The target is a bacterial protein that folds as a four-helix bundle. Its binding site lies along the helices and presents a mixture of nonpolar, polar and charged side chains.

Target sequence: MEVRSYRDLMVWKKSMDLAAAVYRLTRQMPKQEEYRITSQMIRASTSVPANIAEGHGRGTRKDYANFVSIARGSLFELETFVLLVQHLKIAEDEQCVSILEQADEVSRMLTALRARLVPRT

The starting design was a helical minibinder of 69 residues: MSREAEELLETMPLEVVIELLQILEERREALRERFRRGEGDDDDRDELEIAERAVEFYRALARLWPERQ

The two are predicted to dock like this:
Amino acid sequence: MEVRSYRDLMVWKKSMDLAAAVYRLTRQMPKQEEYRITSQMIRASTSVPANIAEGHGRGTRKDYANFVSIARGSLFELETFVLLVQHLKIAEDEQCVSILEQADEVSRMLTALRARLVPRT
Amino acid sequence: MSREAEELLETMPLEVVIELLQILEERREALRERFRRGEGDDDDRDELEIAERAVEFYRALARLWPERQ
């Protein structure tokens, strides 16, 4: 879709929704933890749509797939931080579960996208 | 050692890094176990590769913690 931007990609839209949900979660966490853990959560979650967008703008399928892989790594890191704050009991269990479900959806979309870009043979 | 690793060493207390590493290792082991049982799919394969790199990264980070204290 040459005339369409990455903003038309469902995986990008879903990753933006995920980042917004993470931001809302971090605002409810204790303020003394805000600058340590929350900065990493925000960085990881915003990196996902950023790398999807960057990859979409690349001129080769290989480059695009590499950015998708980076986005997958950021997503995994985000999931780990969400599990951490849930374990430490500094974030609401239900919000953490909801965010992890959103992250799983994005993860599966990224896997499918990468497979279309660089088929496994 | 990357700049990302140095930034993490400066922003996260050791006890949080230890808890993070434990969670990462549990996630990696769960994925490894799925493949031992012959049950891993393409998503699990990609995730395992990521988990292996993440564990290596945070283990290296944890080894450096006493030197940065």

All structures and binding effects described here came from computation rather than experiment. Each mutant was compared with the parent, meaning the best design at that point, and its substitutions were kept only where stated. Substituted residues always belong to the binder, and the partners they touched belong to the target.

## Mutant 1: I50F

In binder helix 3, I50 lay against target R72, G73 and F76. With phenylalanine in its place, the design was predicted to bind much more weakly. No reliable model of the complex emerged, perhaps because the rigid ring fitted poorly where isoleucine had sat.

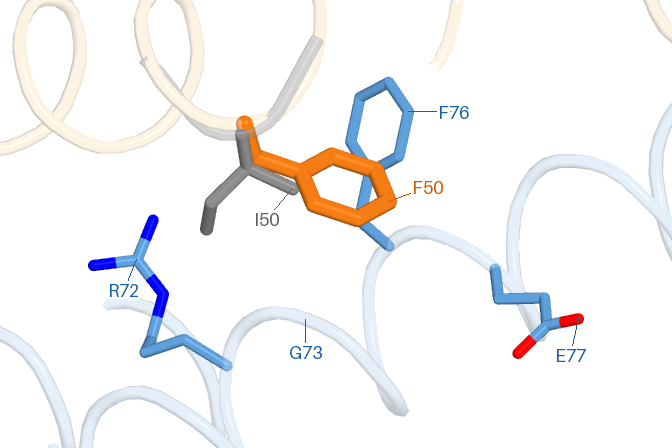
I50F is superimposed on the parent's pose, with the old side chain gray, the new one orange, and target R72, G73, F76 and E77 blue. Dashes in these pictures mark polar contacts in a single prediction; the text follows the consensus of the predictions, so the two can differ.

## Mutant 2: E4L

Leucine replaced E4 in helix 1, which formed a salt bridge with target R43 but also lay near the negative E77. Predicted binding was essentially unchanged. L4 only grazed Q40, R43 and E77, so losing an attraction and a repulsion together may have cancelled out.

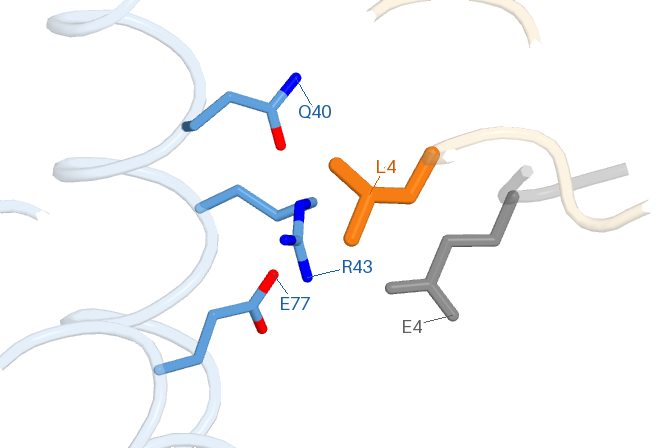
E4L is shown with target Q40, R43 and E77.

## Mutant 3: I23G

This substitution removed the helix 2 side chain that rested on target L83 and L84. It was expected to hurt badly, and the binder could no longer be placed with confidence. Glycine probably both emptied a hydrophobic contact and destabilized the helix.

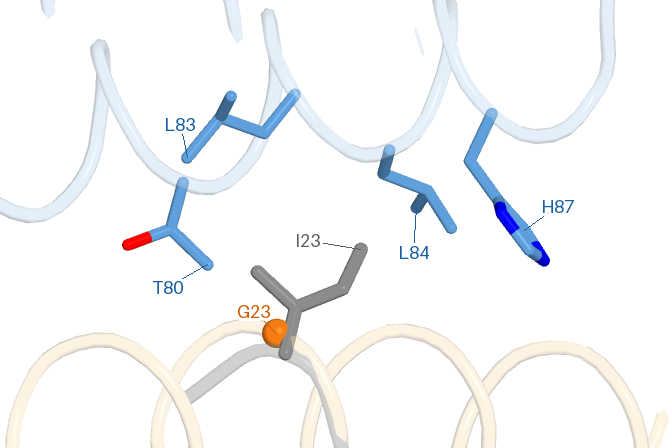
I23G is laid over the parent's pose beside target T80, L83, L84 and H87.

## Mutant 4: L24S

The neighboring L24, which contacted target F76 and T80, became serine. Much weaker binding was predicted, with no dependable bound arrangement. A small hydroxyl side chain was presumably a poor cover for this largely nonpolar surface.

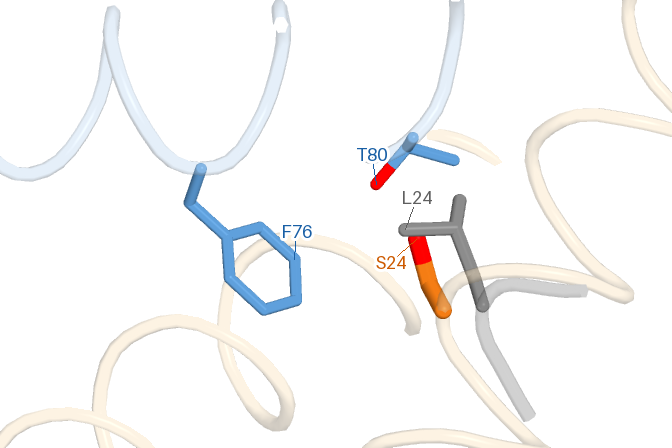
L24S is overlaid on the parent's pose near target F76 and T80.

## Mutant 5: Y58K

Y58 in helix 3 made only glancing contact with target F81. Changing it to lysine was expected to hurt severely and left the binder's position uncertain. So slight a contact does not explain the loss, although the tyrosine may have supported the binder's own fold.

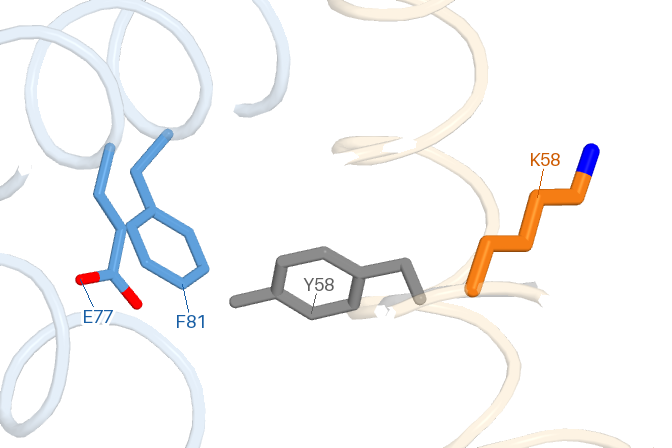
Y58K is placed on the parent's pose with target E77 and F81.

## Mutant 6: D46H and A51F

Two helix 3 residues changed together: D46, which formed a salt bridge with target R72, and A51, which touched F76. The mutant was predicted to bind far more weakly and yielded no trustworthy complex. A lost charge pair, crowding at F76, or both could have been responsible.

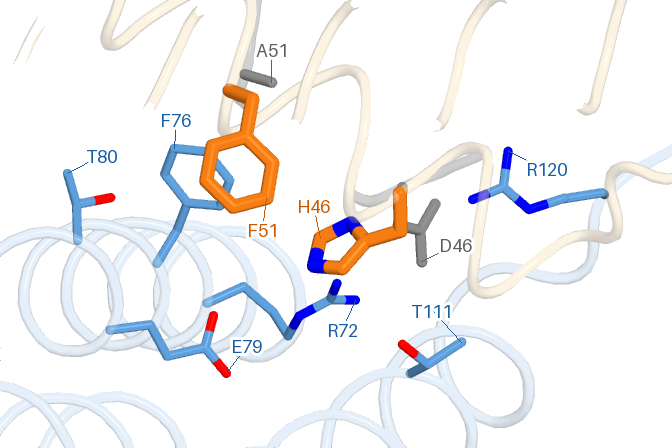
D46H and A51F are superimposed on the parent's pose among target R72, F76, E79, T80, T111 and R120.

## Mutant 7: E47K

E47 in helix 3 leaned on target F76 while holding its negative charge near E79. Reversing that charge with lysine was expected to help greatly, and this mutant became the parent.

K47 kept the F76 contact and formed a salt bridge with target D104. Nearby, binder D43 gained packing against S107 but lost its salt bridge to R108. Lysine probably suited the position because its hydrocarbon stem could still cover the ring while its tip turned repulsion from an acidic patch into attraction.

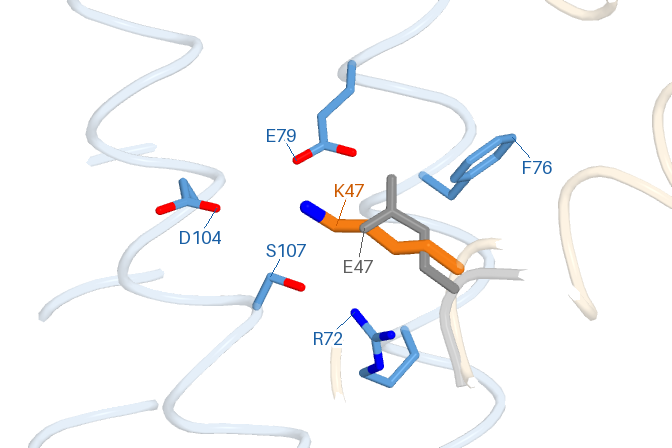
E47K is shown with target R72, F76, E79, D104 and S107.

## Mutant 8: M12F and D43N

The loop residue M12 barely reached target Y35, I37 and F81. D43 in helix 3 formed a salt bridge with R72 and hydrogen bonds to S107 and T111, but sat near the like-charged D104. With phenylalanine and asparagine at these positions, the design was predicted to bind more tightly, and both substitutions were carried forward.

F12 nestled against target R36, I37, Q40 and F81, while N43 hydrogen-bonded to R72, S107 and T111. Binder D46 gained a hydrogen bond to T111 and binder K47 a salt bridge to E79, although L20 lost contact with target T80. Fuller packing at the loop and relief of repulsion near D104 were both plausible causes, but neither substitution was tested alone.

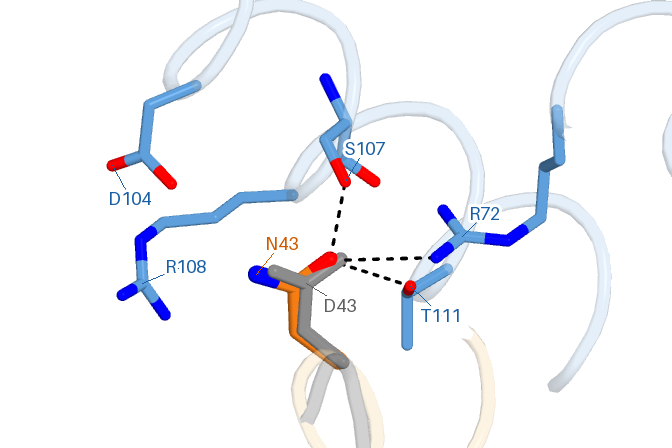
D43N is shown with target R72, D104, S107, R108 and T111.

## Mutant 9: E19A and I50F

E19 in helix 2 hydrogen-bonded to target H87, and I50 rested on R72 and F76. Replacing them with alanine and phenylalanine was expected to hurt. A19 only brushed L84 and H87, and F50 contacted E77 instead of R72. Binder L24 and R27 each lost an interaction with target F76, and F12 lost its contact with Q40. Either substitution could have contributed.

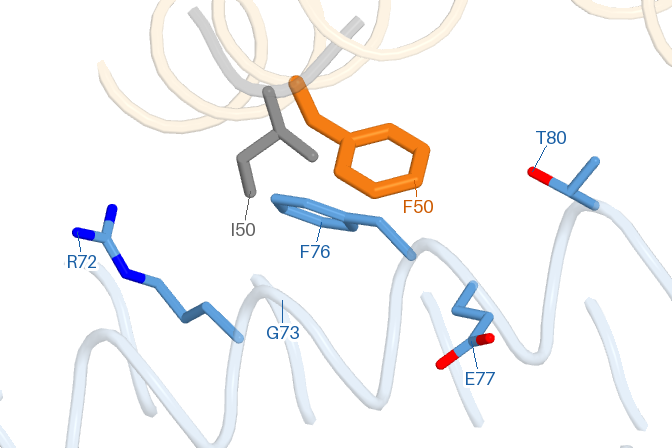
I50F is shown with target R72, G73, F76, E77 and T80.

## Mutant 10: I23V

I23, lying against target L83 and L84, was shortened by one carbon to valine. The prediction was for weaker binding. V23 still touched both leucines, but binder L20 lost contact with target F81, while E19 gained one with L88. Valine may have filled the space less completely and let the helix shift.

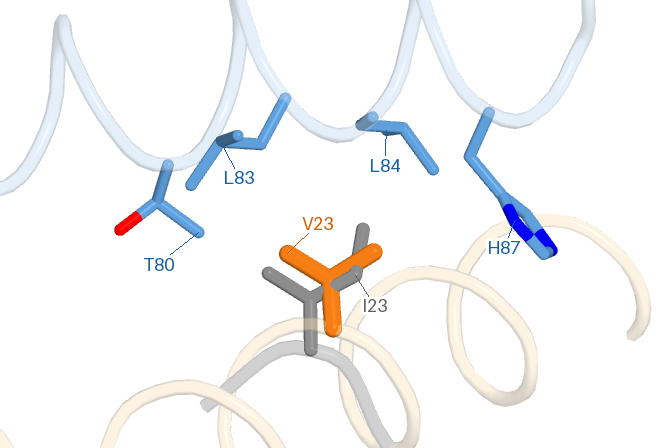
I23V appears beside target T80, L83, L84 and H87.

## Mutant 11: I50F

Here phenylalanine replaced I50, still against target R72 and F76, with no accompanying substitution. This mutant was predicted to bind more weakly. F50 lay on F76 and E77, and binder R27 lost its packing against F76 and E79 along with its hydrogen bond to the F76 backbone. The larger ring alone was apparently enough to disturb the contacts around F76.

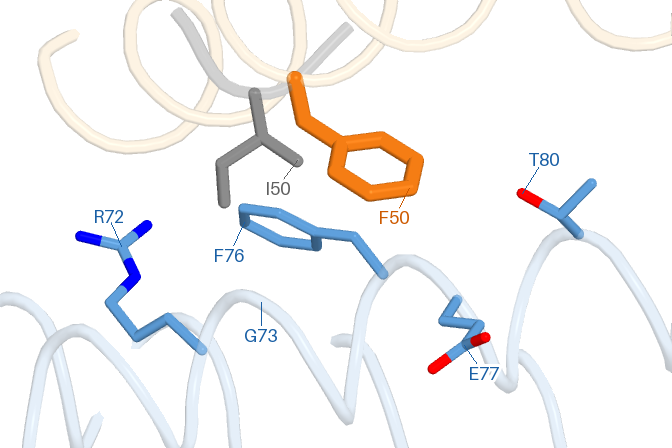
I50F appears among target R72, G73, F76, E77 and T80.

## Mutant 12: R27K

R27 in helix 2 formed a salt bridge with target E79, hydrogen-bonded to T80 and the F76 backbone, and lay along F76, E79 and L83. Exchanging it for lysine was expected to hurt. K27 retained the salt bridge and contact with F76 and L83, but neither hydrogen bond. Positive charge alone seemed insufficient, as arginine's broad guanidinium group can reach several partners at once.

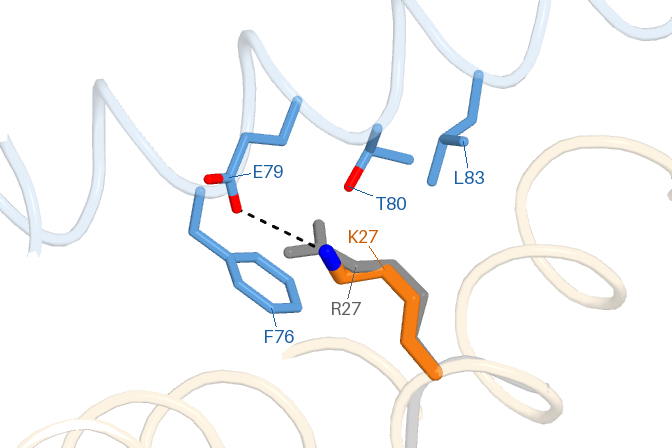
R27K is shown with target F76, E79, T80 and L83.

## Mutant 13: N43H

Histidine replaced binder N43, which hydrogen-bonded to target R72, S107 and T111 and nestled against S107, R108 and T111. The substitution was expected to make little difference. H43 preserved the packing and the bond to S107, suggesting that the other hydrogen bonds were dispensable or that the ring compensated for them.

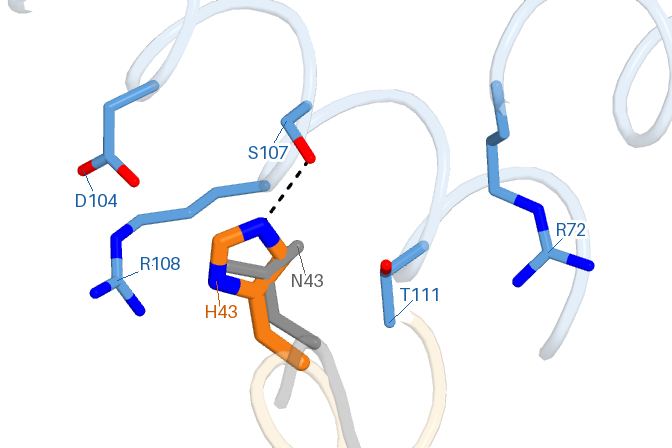
N43H is shown with target R72, D104, S107, R108 and T111.

## Mutant 14: A54G

A54 in helix 3 just reached target F76. Removing its methyl group was predicted to weaken binding, and G54 made no persistent target contact. Because the original contact was so light, glycine's low helix propensity may have mattered more than the lost surface.

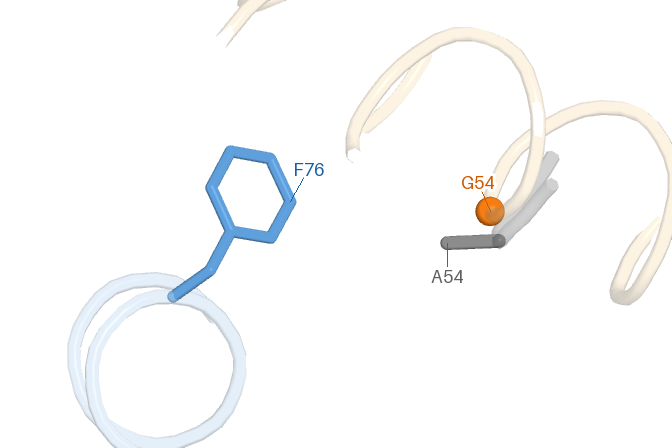
A54G is shown beside target F76.

## Mutant 15: N43S

Binder N43, with its contacts to target R72, S107, R108 and T111, was changed to serine. Weaker binding was predicted. S43 touched only R108 and made none of the hydrogen bonds. Taken with the histidine result, this suggested that the position needed a polar side chain long enough to reach S107 and T111.

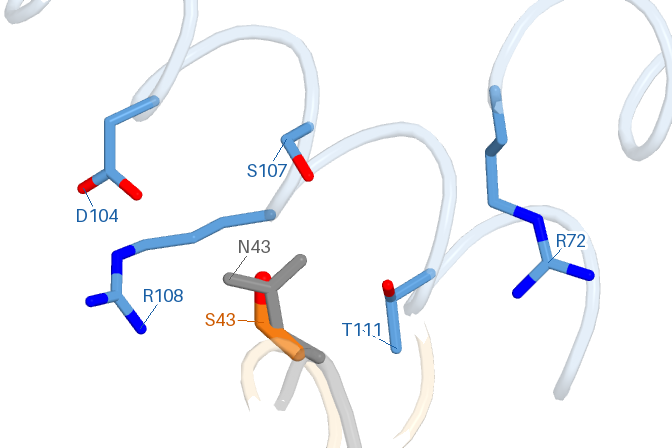
N43S appears among target R72, D104, S107, R108 and T111.

## Mutant 16: R27L

Leucine took the place of R27, which engaged target F76, E79, T80 and L83. The mutant was predicted to bind much more weakly, and L27 retained only the F76 contact. The loss exceeded that with lysine, probably because the salt bridge and the L83 contact disappeared along with the hydrogen bonds.

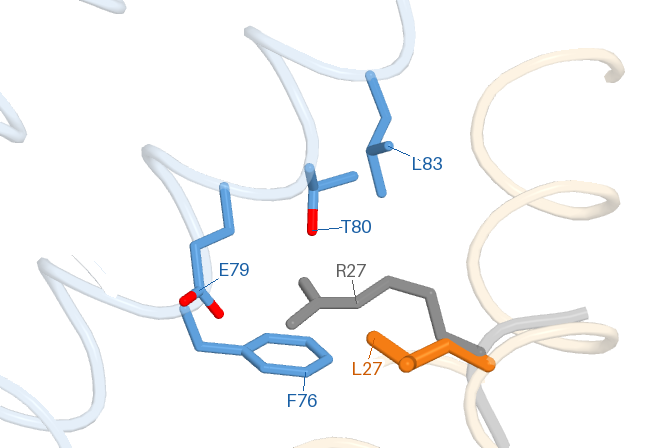
R27L appears beside target F76, E79, T80 and L83.

## Mutant 17: E4H

In the current parent, E4 had no lasting contact with the target. Histidine at this position was expected to help, and the mutant became the parent.

H4 hydrogen-bonded to target E77, and binder L8, E19 and L20 gained contacts with Q40, L84 and T80, respectively. Histidine can donate a hydrogen bond to a carboxylate that glutamate would repel. Leucine cannot, which may explain its lack of effect here, although it was tested in a different parent.

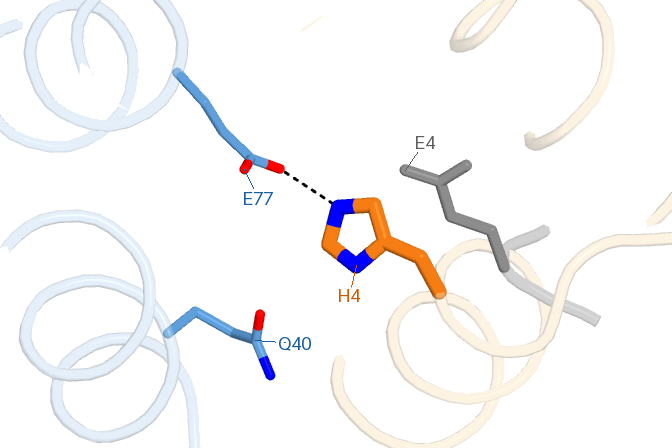
E4H is shown with target Q40 and E77.

## Mutant 18: I23V

Valine again replaced I23, which now touched target T80 as well as L83 and L84. This time the substitution was expected to hurt greatly. V23 reached only the leucines, and the contacts of binder E19 with L84 and L20 with T80 vanished, although N43 gained a hydrogen bond to target D104. The extra carbon of isoleucine may have mattered more in this more closely packed interface.

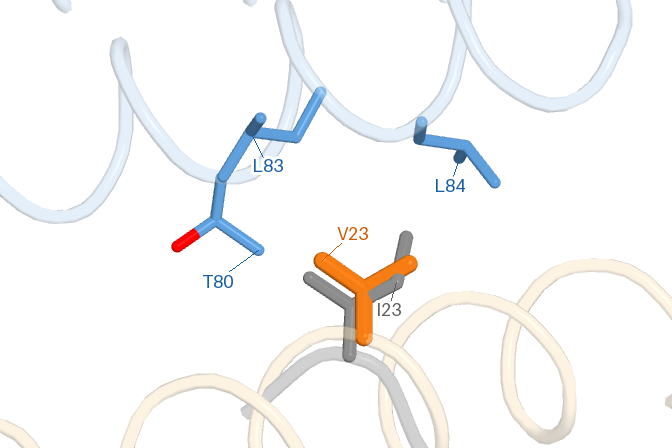
I23V is shown with target T80, L83 and L84.

## Mutant 19: E7D and I50F

E7 in helix 1 hydrogen-bonded to target Q40, and I50 lay against R72, G73 and F76. With aspartate and phenylalanine in their places, the design was predicted to bind more weakly.

The shorter D7 scarcely reached Q40, and F50 contacted G73, F76 and E77. Binder N43 and D46 gained contacts, but I23 lost target T80, L24 lost F76, and R27 lost its bond to the F76 backbone. The disturbance resembled that in mutants 9 and 11, though the share due to E7D could not be separated.

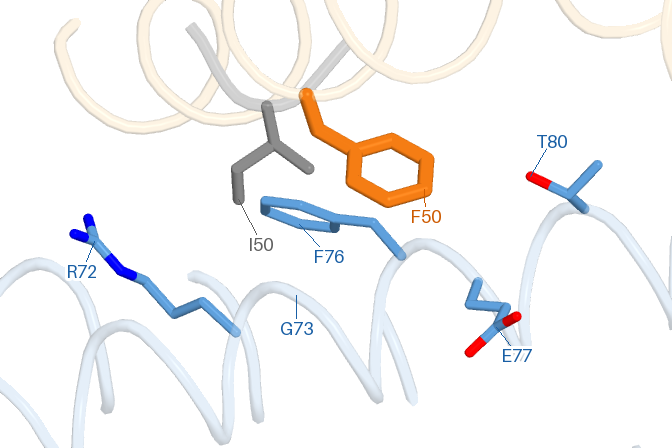
I50F is shown beside target R72, G73, F76, E77 and T80.

## The final design and its interface

The best design was mutant 17, which carried E4H, M12F, D43N and E47K and was predicted to bind far more tightly than the starting design.

Final sequence: MSRHAEELLETFPLEVVIELLQILEERREALRERFRRGEGDDNDRDKLEIAERAVEFYRALARLWPERQ

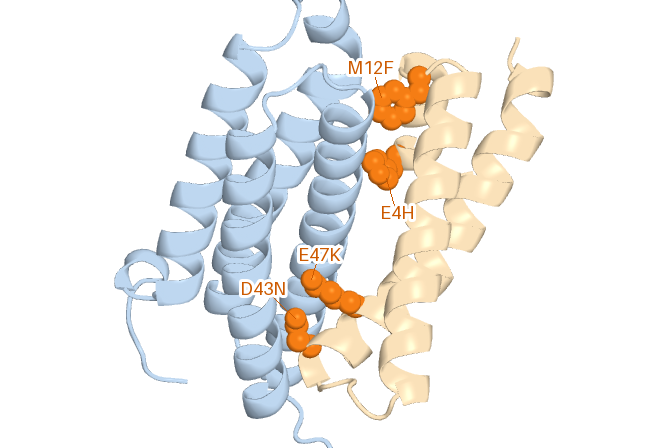
The final complex is shown with the target pale blue, the binder pale orange, and the side chains that differ from the start as orange spheres.

The predictions favored a closely fitted nonpolar center over target F76, T80, F81, L83 and L84, supplied by binder L20, I23, L24, I50 and A51. Size mattered in both directions, with isoleucine preferred to smaller residues at position 23 and to phenylalanine at position 50. At position 27 they favored arginine, which combined packing, hydrogen bonds and a salt bridge to target E79.

Around this center, the models preferred lysine at binder position 47, facing target E79 and D104, and a hydrogen-bonding histidine at position 4, facing E77. Asparagine or histidine suited position 43. Phenylalanine at position 12 covered target I37, Q40 and F81, although its predicted benefit was seen only together with D43N. Binder D46 supplied an acidic partner for target R72, R114 and R120.

The predictions argued against glycine at helical positions 23 and 54, serine at 24 or 43, lysine or leucine at 27, and the combination of D46H and A51F. They also disfavored lysine in place of Y58, a reminder that a residue with little target contact is not necessarily free to change.